Lecture notes: what a helical surface on a GHKL domain protein asks of a small binder

The surface in question is a largely greasy one, built from helical stretches rich in leucine and isoleucine, with a connecting loop at one end and a few charged and polar side chains among the hydrophobic ones. It belongs to a GHKL domain protein from Bacteriovoracales, and the sequence shown may be only one domain of it. The binder is a 69-residue miniprotein: a leading loop, a first helix, a short loop and a long second helix.

Target sequence: MSDSKLKENNEALHFLHDLLNHTHGLKLYLESRNGQMDQSGLEVIYNEIAALENQISKQFNRLKDNGPYRFTDLIETCKMQFEIYQLNVDLVVEVSQCELAPIEFSCDEQIFERLIKNISKNIYLWSRPEGKINCHISEVGEKIQITLSNEIDQHSDLNKASNGIGLLSMKRLASENGIVFQSYLAEKKWFTKILIDKLGERAQNIAC

Starting binder sequence: MVYVEFKFSPDEDIDDIMLKLYELYERYIVKMKNIEELTEERREELLAILDEFERLAYELIKKLEEANQ

Computed backbone of the complex, before any changes:
């Protein structure tokens, strides 16, 4: 098999993994919401359908313009994915309000959404049912750091979620988009760390 | 309607299955995008569409893994 063909197949595998994670999340949300939904629930459905549409179009269209991704969008993406997977996350954002000049990022919003969705699915599958889930978002130099931690239960469905391709797909997706992705186990807690570059750091900091 | 450009060779099975995903999108997911309320009937319909998306994706994954061997 040629190197070009192997690369094409691996790109298709990445896309299909992301598609499956997206559809699985939407199915869980729909299954958890028996009967009538309020306007907030309908907005989740619309956003997930729009994300699915964008994912399919992005695979086959080259020219989508996804303007700069902003800090408030990043936080809302995290909250949305945590809600879809029914995660009770203690979210802490350590960014000074006097420094709320628009922070923009180099990464595509849809790429970040895919990473958080995959992480949320892994937490849903691996986390201790009554364990604490923490998410800490902070500034570290010219980067935004997101650190998630969840407690591990050795009796959970580890065999169902323990495929290496999910972690490899996330690492590859992140590195191809300039995002640092790390995960590790420490003291029965699973840690996931994401670092994202800010745009415009070389153009001088804007004072509040 | 959105036209989807193939990233892969047009002669491969992958292209055919991606066209099926596009057709499924056109038929069902675009229609569901304009729902002003989610009735039980529409919820079940969307779940069935998502099941079909997953079936096609698993079939594609299997074909790609076999081709990489």
């Amino acid at each position: 098999m040629s190197d070009s063909k192997l690369k094409e197949n691996n790109e298709a595998l990445h896309f299909l993994h992301d598609l499956l994670n997206h559809t699985h999340g939407l199915k869980l949300y729909l299954e958890s919401r028996n009967g009538q939904m309020d306007q907030s629930g309908l907005e989740v459905i619309y956003n997930e359908i729009a994300a699915l549409e964008n994912q399919i179009s992005k695979q086959f269209n080259r020219l989508k313009d996804n303007g700069p991704y902003r800090f408030t969008d990043l936080i809302e993406t995290c909250k949305m994915q945590f809600e879809i997977y029914q995660l009770n996350v203690d979210l802490v954002v350590e960014v000074s309000q006097c420094e709320l000049a628009p922070i923009e990022f180099s990464c595509d919003e849809q790429i970040f959404e895919r990473l958080i969705k995959n992480i949320s699915k892994n937490i849903y599958l691996w986390s201790r049912p009554e364990g604490k889930i923490n998410c800490h978002i902070s500034e570290v130099g010219e980067k935004i750091q997101i650190t998630l931690s969840n407690e591990i239960d050795q009796h959970s469905d580890l065999n169902k979620a323990s495929n290496g391709i999910g972690l490899l797909s996330m690492k590859r997706l992140a590195s191809e988009n300039g995002i640092v992705f790390q995960s590790y186990l420490a003291e029965k807690k699973w840690f996931t760390k994401i670092l994202i570059d800010k745009l415009g750091e070389r153009a001088q900091n804007i004072a509040c | 309607m959105v036209y989807v450009e193939f990233k892969f060779s047009p002669d491969e099975d992958i292209d055919d299955i991606m066209l099926k995903l596009y057709e499924l999108y056109e038929r069902y997911i675009v229609k569901m995008k304009n729902i002003e309320e989610l009735t039980e009937e529409r919820r079940e319909e969307l779940l069935a569409i998502l099941d079909e998306f997953e079936r096609l994706a698993y079939e594609l994954i299997k074909k790609l893994e076999e081709a990489n061997q």

The structures here are computer models, and the binding effects are predictions scored from those models; nothing was measured.

In the starting model, the binder's second helix ran along target residues from Leu6 to Leu30. Its Leu50 packed against Thr23, Leu26 and Lys27, and its Glu54 formed a salt bridge with Lys27. The first helix faced a second helical stretch of the target, around Ile49 and Glu53. Each candidate below was made from the parent, meaning the best design up to that point.

1. Candidate 1 carried E12R/E54Y, one edit in the leading loop and one in the second helix. It was predicted to be a far looser binder than the parent, which was kept. Glu12 had no steady target contact. Glu54 packed on the target's Leu20, Thr23 and Lys27, hydrogen-bonded to Thr23 and formed the salt bridge with Lys27. The new interface was not modelled with confidence, so its contacts cannot be read. A plausible reason for the loss is that tyrosine has no negative charge to offer Lys27, though E12R was changed too.

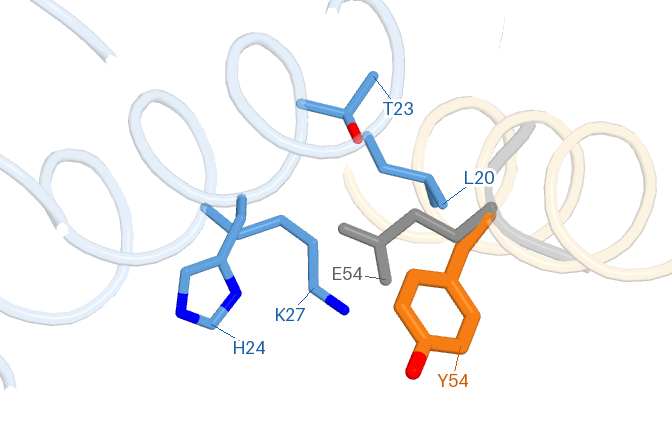
E54Y, with the old side chain in gray, the new one in orange and target residues Leu20, Thr23, His24 and Lys27 in blue; the variant is laid onto the earlier design's pose. In every panel, a dashed line is a polar contact in that particular model; only those that persist from model to model count as bonds in the text.

2. Candidate 2 carried E5D/F8Y, both in the leading loop. Predicted affinity was essentially unchanged, and the parent stayed. Glu5 had only grazed the target's Phe60, and Asp5 had no steady contact. Phe8 had packed on Glu8 and Ala12 of the target; Tyr8 lost both. Elsewhere, the binder's Met18 picked up packing on the target's Leu63. The loop's contacts probably contributed little to begin with.

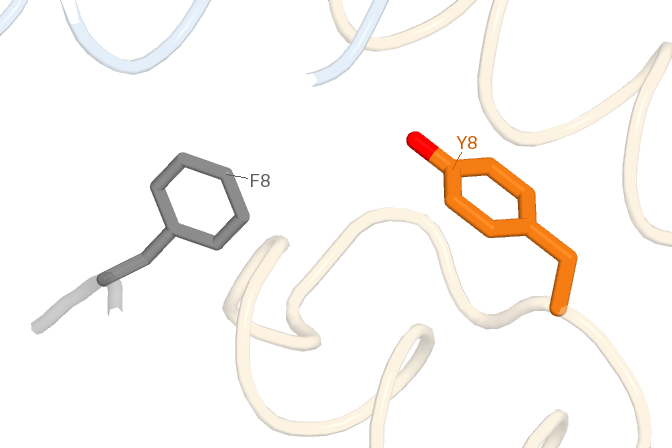
F8Y, with the old binder laid onto the new pose; no target residue is close enough to be drawn.

3. Candidate 3 carried E36N/L38M, in the loop between the helices. Binding was predicted to be about as good as the parent's, and neither edit was kept. Glu36 had brushed the target's Leu42, a touch that Asn36 lost. Position 38 packed on the target's Met37 before and after, which is unsurprising, since leucine and methionine are both hydrophobic and similar in size.

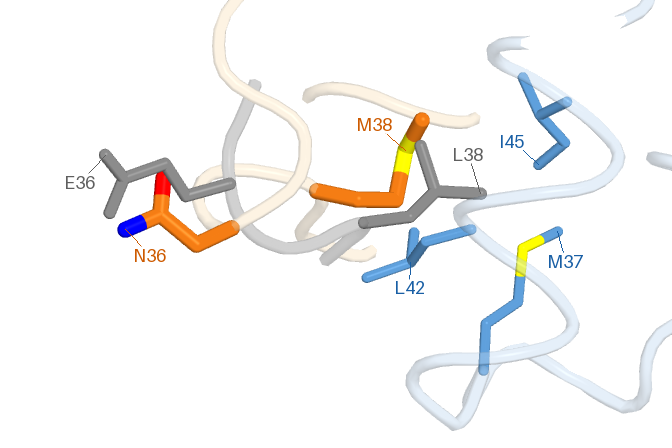
L38M and E36N near target residues Met37, Leu42 and Ile45, with the old binder laid onto the new pose.

4. Candidate 4 carried L50H/E65F, both in the second helix. The model made it a far looser binder than the parent, which went forward unchanged. Leu50 had packed on the target's Thr23, Leu26 and Lys27, and Glu65 on its Leu13. No interface was modelled reliably enough to show what replaced them. Histidine is more polar than leucine and may suit this greasy contact poorly, but the two edits were not separated.

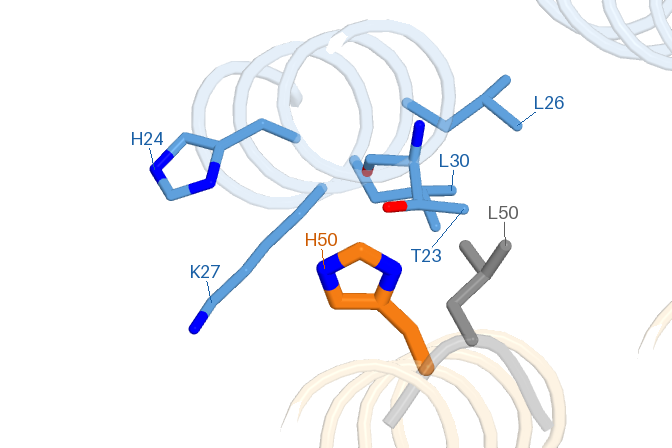
L50H near target residues Thr23, His24, Leu26, Lys27 and Leu30.

5. Candidate 5 carried E12M/L47K/L60V, the first in the leading loop and the others in the second helix. Predicted affinity came out level with the parent's, and the edits were dropped. Position 12 had no steady contact either way. Leu47 had packed on Lys27, Leu30 and Glu31 of the target, while Lys47 only grazed Leu30 and Glu31. Val60 kept the packing on Leu16. New packing by the binder's Asp15 and Met18 on the target's Leu63, and by its Tyr25 on Ile49, may have offset the loss at 47.

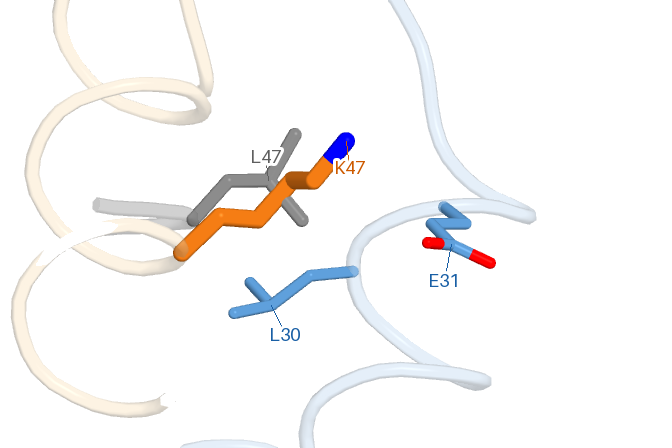
L47K near target residues Leu30 and Glu31, with the old binder laid onto the new pose.

6. Candidate 6 carried V2S/L64I, at the start of the leading loop and near the end of the second helix. Predicted binding was essentially unaffected, and the parent remained. Position 2 made no steady contact as valine or serine. Leu64 had packed on the target's Asn9, Ala12 and Leu13; Ile64 kept Asn9 and Leu13. The binder's Val30 and Lys33 also gained packing on the target's Ile84. Isoleucine is as hydrophobic as leucine and of equal size, so a mild effect is reasonable.

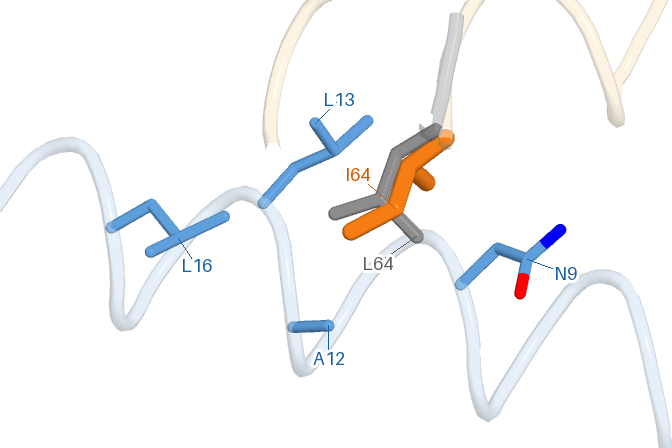
L64I near target residues Asn9, Ala12, Leu13 and Leu16, with the old binder laid onto the new pose.

7. Candidate 7 carried K7L/Y25M/E36S, in the leading loop, the first helix and the connecting loop. It was predicted to be neither clearly tighter nor looser than the parent, which was retained. Tyr25 had packed on and hydrogen-bonded to the target's Glu53. Met25 gave up both and packed on Leu52 and Ile56 instead, so greasy contact may have paid for the lost polar one. Position 7 had no steady contact throughout, and Ser36 still grazed Leu42.

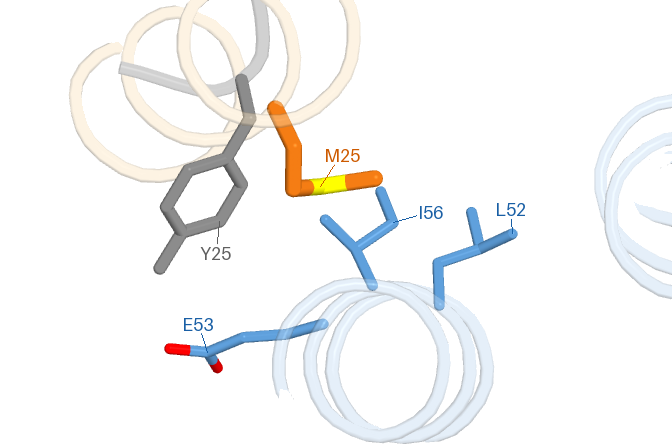
Y25M near target residues Leu52, Glu53 and Ile56, with the old binder laid onto the new pose.

8. Candidate 8 carried E5Q/F8S/Y25R, two edits in the leading loop and one in the first helix. Predicted affinity was again about equal to the parent's, and nothing was carried forward. Arg25 packed on the target's Glu53 and Ile56 and hydrogen-bonded to Ser57, but it also sat near Lys117, another positive charge. Those opposing effects may have roughly cancelled. Ser8 lost Phe8's contacts, and Gln5 merely grazed Lys64. The modelled pose shifted, and the binder's Ile29 no longer packed on Ile49.

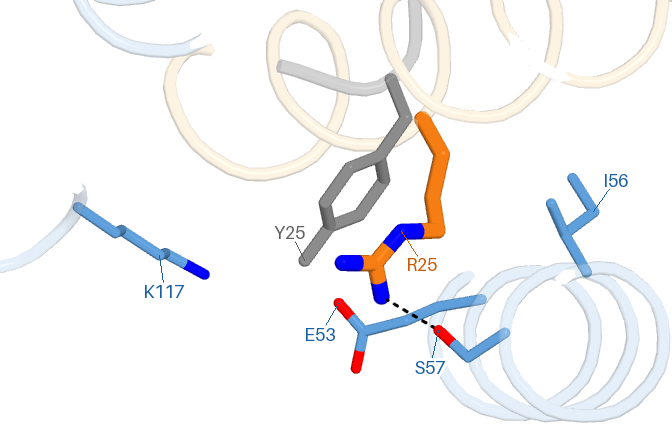
Y25R near target residues Glu53, Ile56, Ser57 and Lys117, with the old binder laid onto the new pose.

9. Candidate 9 carried Y25F/L38F, in the first helix and the connecting loop. Binding was predicted to be better, and this design became the new parent. Phe25 gave up tyrosine's hydrogen bond to Glu53 but packed on Ile49, Leu52, Glu53 and Ile56 of the target. Phe38 reached Leu30, Met37, Leu42 and Ile45, where Leu38 had packed only on Met37. Larger hydrophobic contact is the likely reason, though the share of each edit is unknown. The pose also shifted, and the binder's Phe53 gained packing on Leu19 and Thr23.

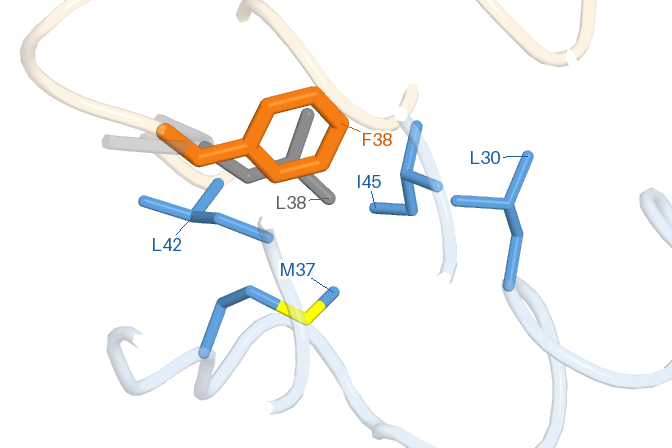
L38F near target residues Leu30, Met37, Leu42 and Ile45, with the old binder laid onto the new pose.

10. Candidate 10 carried I14A/N34E/L50E, two edits in the first helix and one in the second. It was predicted to be a far looser binder than the parent, which was kept. Glu50 only grazed Thr23 and Leu26 of the target, where Leu50 had packed on both and on Lys27. A charged side chain probably fits poorly against that hydrophobic contact, even with Lys27 nearby. Ile14 and Asn34 had made only slight contacts, and their replacements made none that were steady. The binder's Glu54 also lost its hydrogen bond to Thr23 as the pose shifted.

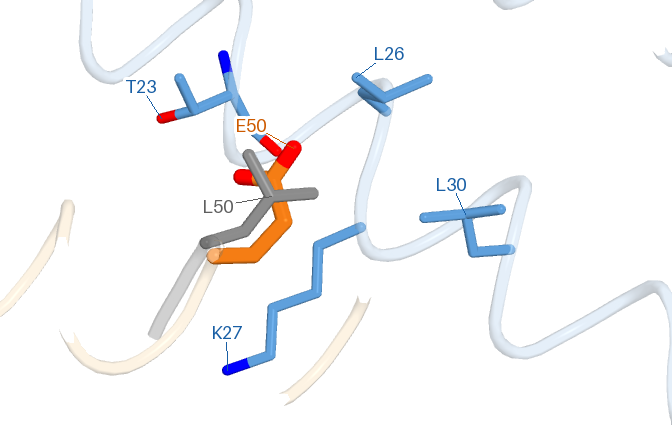
L50E near target residues Thr23, Leu26, Lys27 and Leu30.

11. Candidate 11 carried R43W/L46Y, both early in the second helix. Predicted affinity was lower, so the parent stood. Arg43 had used its side chain to hydrogen-bond to the backbone of the target's Leu30. Trp43 lost that bond but packed on Leu30, Gly35 and Met37. The binder's Tyr46 lost the packing Leu46 had made on Leu30, and a backbone hydrogen bond from the binder's Ile35 to the target's own Tyr46 disappeared. The added aromatic packing apparently did not cover these losses.

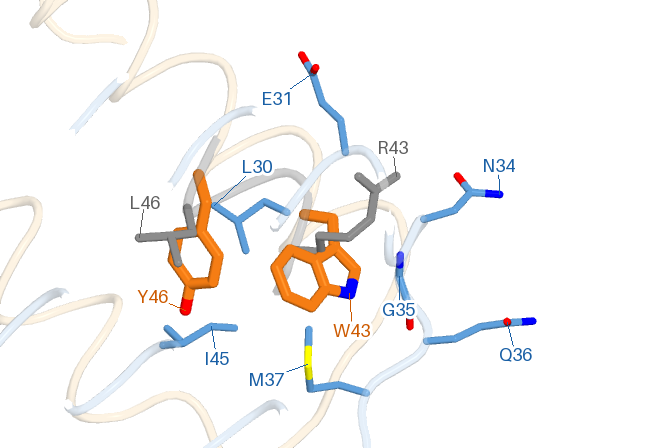
R43W and L46Y near target residues Leu30, Glu31, Asn34, Gly35, Gln36, Met37 and Ile45.

12. Candidate 12 carried V30K/M32F, both in the first helix. Binding was predicted to be better, and the pair went into the new parent. Val30 had packed on the target's Tyr85; Lys30 formed a salt bridge with Glu53 instead. Met32 had grazed Tyr46, and Phe32 grazed Ile49. The opposite charges of Lys30 and Glu53 offer the plainest explanation, but the pose shifted and the edits were not tested apart.

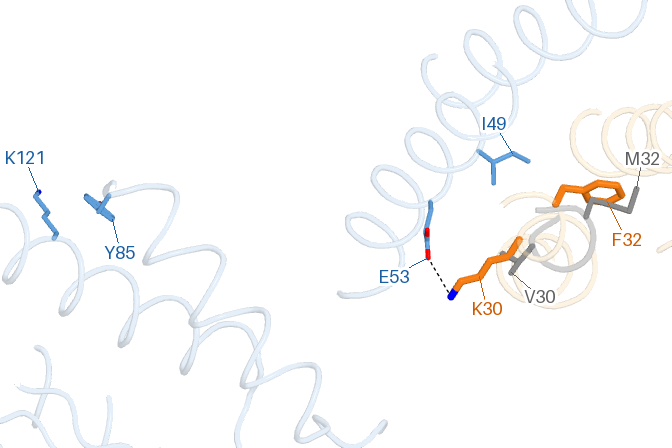
V30K and M32F near target residues Ile49, Glu53, Tyr85 and Lys121.

13. Candidate 13 carried I29L/K33L/A67E, two edits in the first helix and one near the end of the second. The model made it a tighter binder than the parent, and it took over that role. Lys33 had packed on Ile49 and paired with Glu53; Leu33 packed on Tyr46, Ile49 and Ala50. Glu67 gained packing on Met1 and a hydrogen bond to Asn9, where Ala67 had only grazed Asn9. Leu29 merely grazed Ile49, a weaker contact than Ile29 had made. The gains at 33 and 67 may outweigh that loss, but no single edit can be credited.

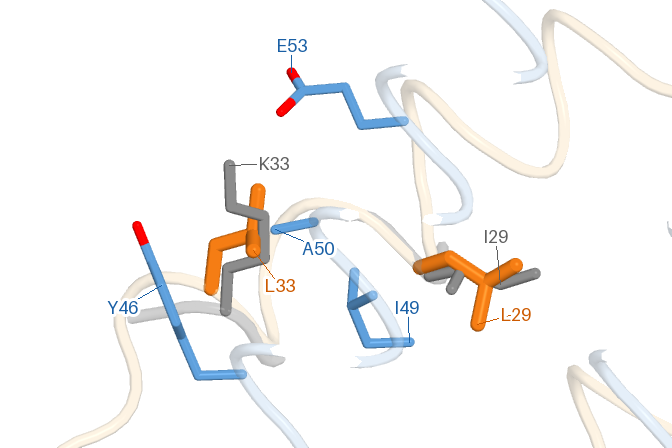
K33L and I29L near target residues Tyr46, Ile49, Ala50 and Glu53.

14. Candidate 14 carried F53W/E54I, neighbours in the second helix. Predicted affinity was lower, and the parent was retained. Trp53 kept Phe53's packing on Leu19, Thr23 and Ile56 of the target. Ile54 still packed on Leu20 and Thr23, and also on His24, but lost the hydrogen bonds to Thr23 and the His24 backbone, along with the salt bridge to Lys27. Losing the charge at 54 is the likelier cause, though F53W is not cleared.

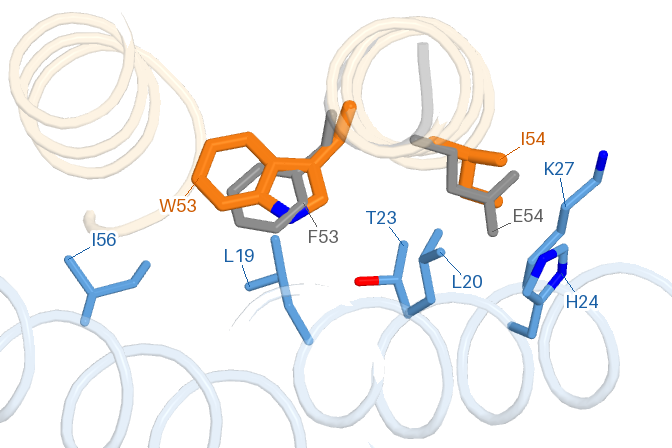
E54I and F53W near target residues Leu19, Leu20, Thr23, His24, Lys27 and Ile56, with the old binder laid onto the new pose.

15. Candidate 15 carried E54D/L64I, both in the second helix. Predicted binding was about the same, and the parent did not change. Asp54 kept the salt bridge with the target's Lys27 and the hydrogen bond to Thr23, but lost the bond to the His24 backbone and some packing. Ile64 again held Asn9 and Leu13 without Ala12. Aspartate is shorter than glutamate but has the same charge, which may be why the change was tolerated.

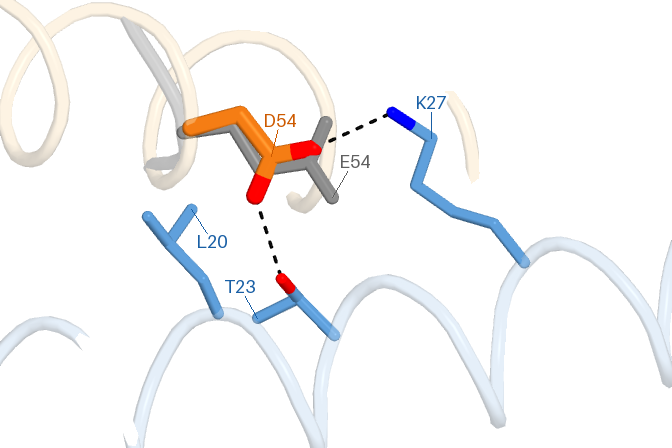
E54D near target residues Leu20, Thr23 and Lys27, with the old binder laid onto the new pose.

16. Candidate 16 carried F25V/F53Y, one edit in each helix. It was predicted to be a far looser binder than the parent, which was kept. Val25 held Glu53 and Ile56 of the target but lost Ile49 and Leu52, as might be expected of a smaller side chain. Tyr53 kept all of Phe53's packing partners. The pose shifted, bringing the binder's Glu26 close to the target's like-charged Glu53. The lost packing at 25 is a reasonable suspect, not a proven one.

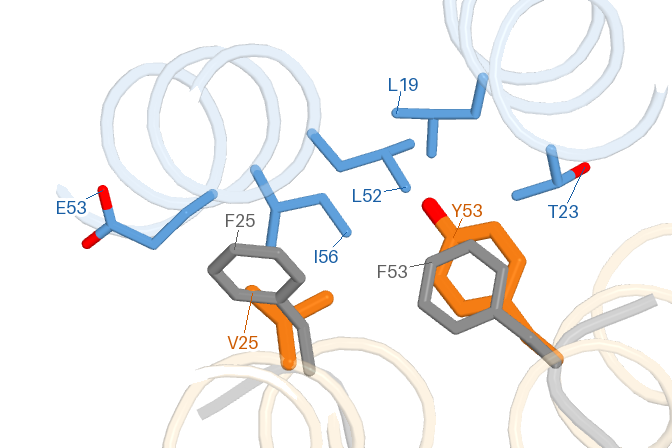
F53Y and F25V near target residues Leu19, Thr23, Leu52, Glu53 and Ile56, with the old binder laid onto the new pose.

17. Candidate 17 carried L60M/L64H, both in the second helix. Predicted affinity was far lower, and the edits were rejected. Met60 still packed on the target's Leu16. His64 hydrogen-bonded to the backbone of Asn9 and packed on that residue, but lost Ala12 and Leu13. The more polar histidine probably gave up useful hydrophobic contact. The binder's Glu54 and Glu67 also lost their hydrogen bonds to Thr23 and Asn9.

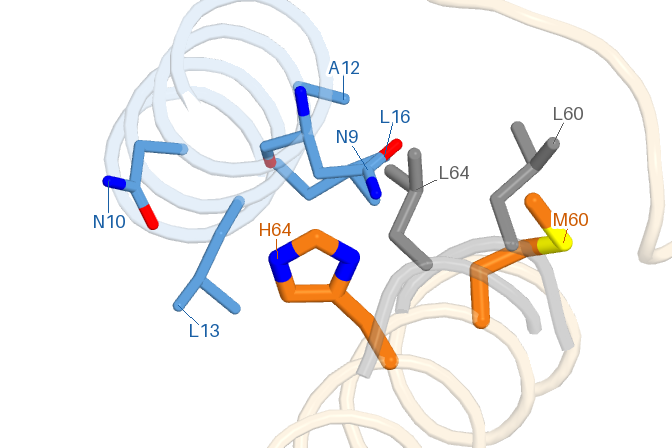
L64H and L60M near target residues Asn9, Asn10, Ala12, Leu13 and Leu16.

The best design was therefore candidate 13, which combined Y25F, I29L, V30K, M32F, K33L, L38F and A67E. It was predicted to bind far better than the starting design.

Final binder sequence: MVYVEFKFSPDEDIDDIMLKLYELFERYLKKFLNIEEFTEERREELLAILDEFERLAYELIKKLEEENQ

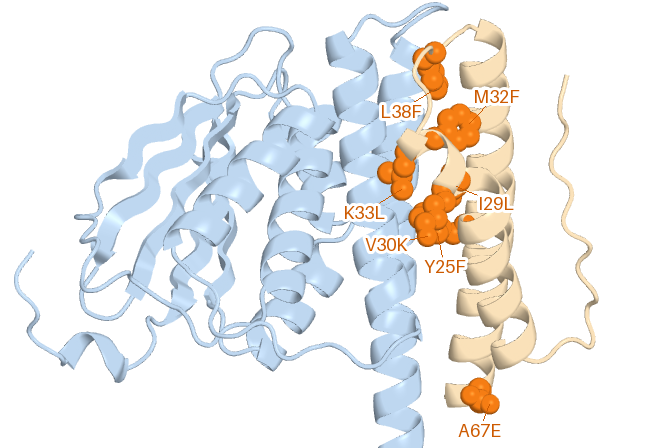
The whole final complex, with the target in pale blue, the binder in pale orange and the side chains that differ from the start as orange spheres.

What this target wants from a binder, as far as the predictions go, is a greasy core with a few well-placed charges. In the second helix, they favor leucine at 50, against Thr23, Leu26 and Lys27; both candidates with a polar or charged residue there fell far behind, though each carried other edits. Position 64 wants a hydrophobic side chain: isoleucine was tolerated twice, while histidine appeared in a much weaker candidate. Position 54 favors an acid facing Lys27. Aspartate was tolerated there, whereas tyrosine and isoleucine came with losses. Arg43 and Leu46 are best kept together, since their joint replacement was unfavorable.

In the first helix, phenylalanine at 25 suits the patch formed by Ile49, Leu52 and Ile56. Methionine and arginine matched the original tyrosine, but valine in place of phenylalanine accompanied a large loss. Lysine at 30 can pair with Glu53, leaving 33 free for leucine against Tyr46, Ile49 and Ala50. In the connecting loop, phenylalanine at 38 fills a hydrophobic site that leucine and methionine used less fully. Glutamate at 67 adds contacts with Met1 and Asn9. These gains came in groups, so their separate values remain open.

The predictions advise against putting polar groups into the leucine-lined contacts, removing the acid opposite Lys27 or shrinking the aromatic at 25. Positions 2, 5, 7, 8 and 36 seemed more forgiving, at least in the starting design, and are reasonable places to change for other reasons.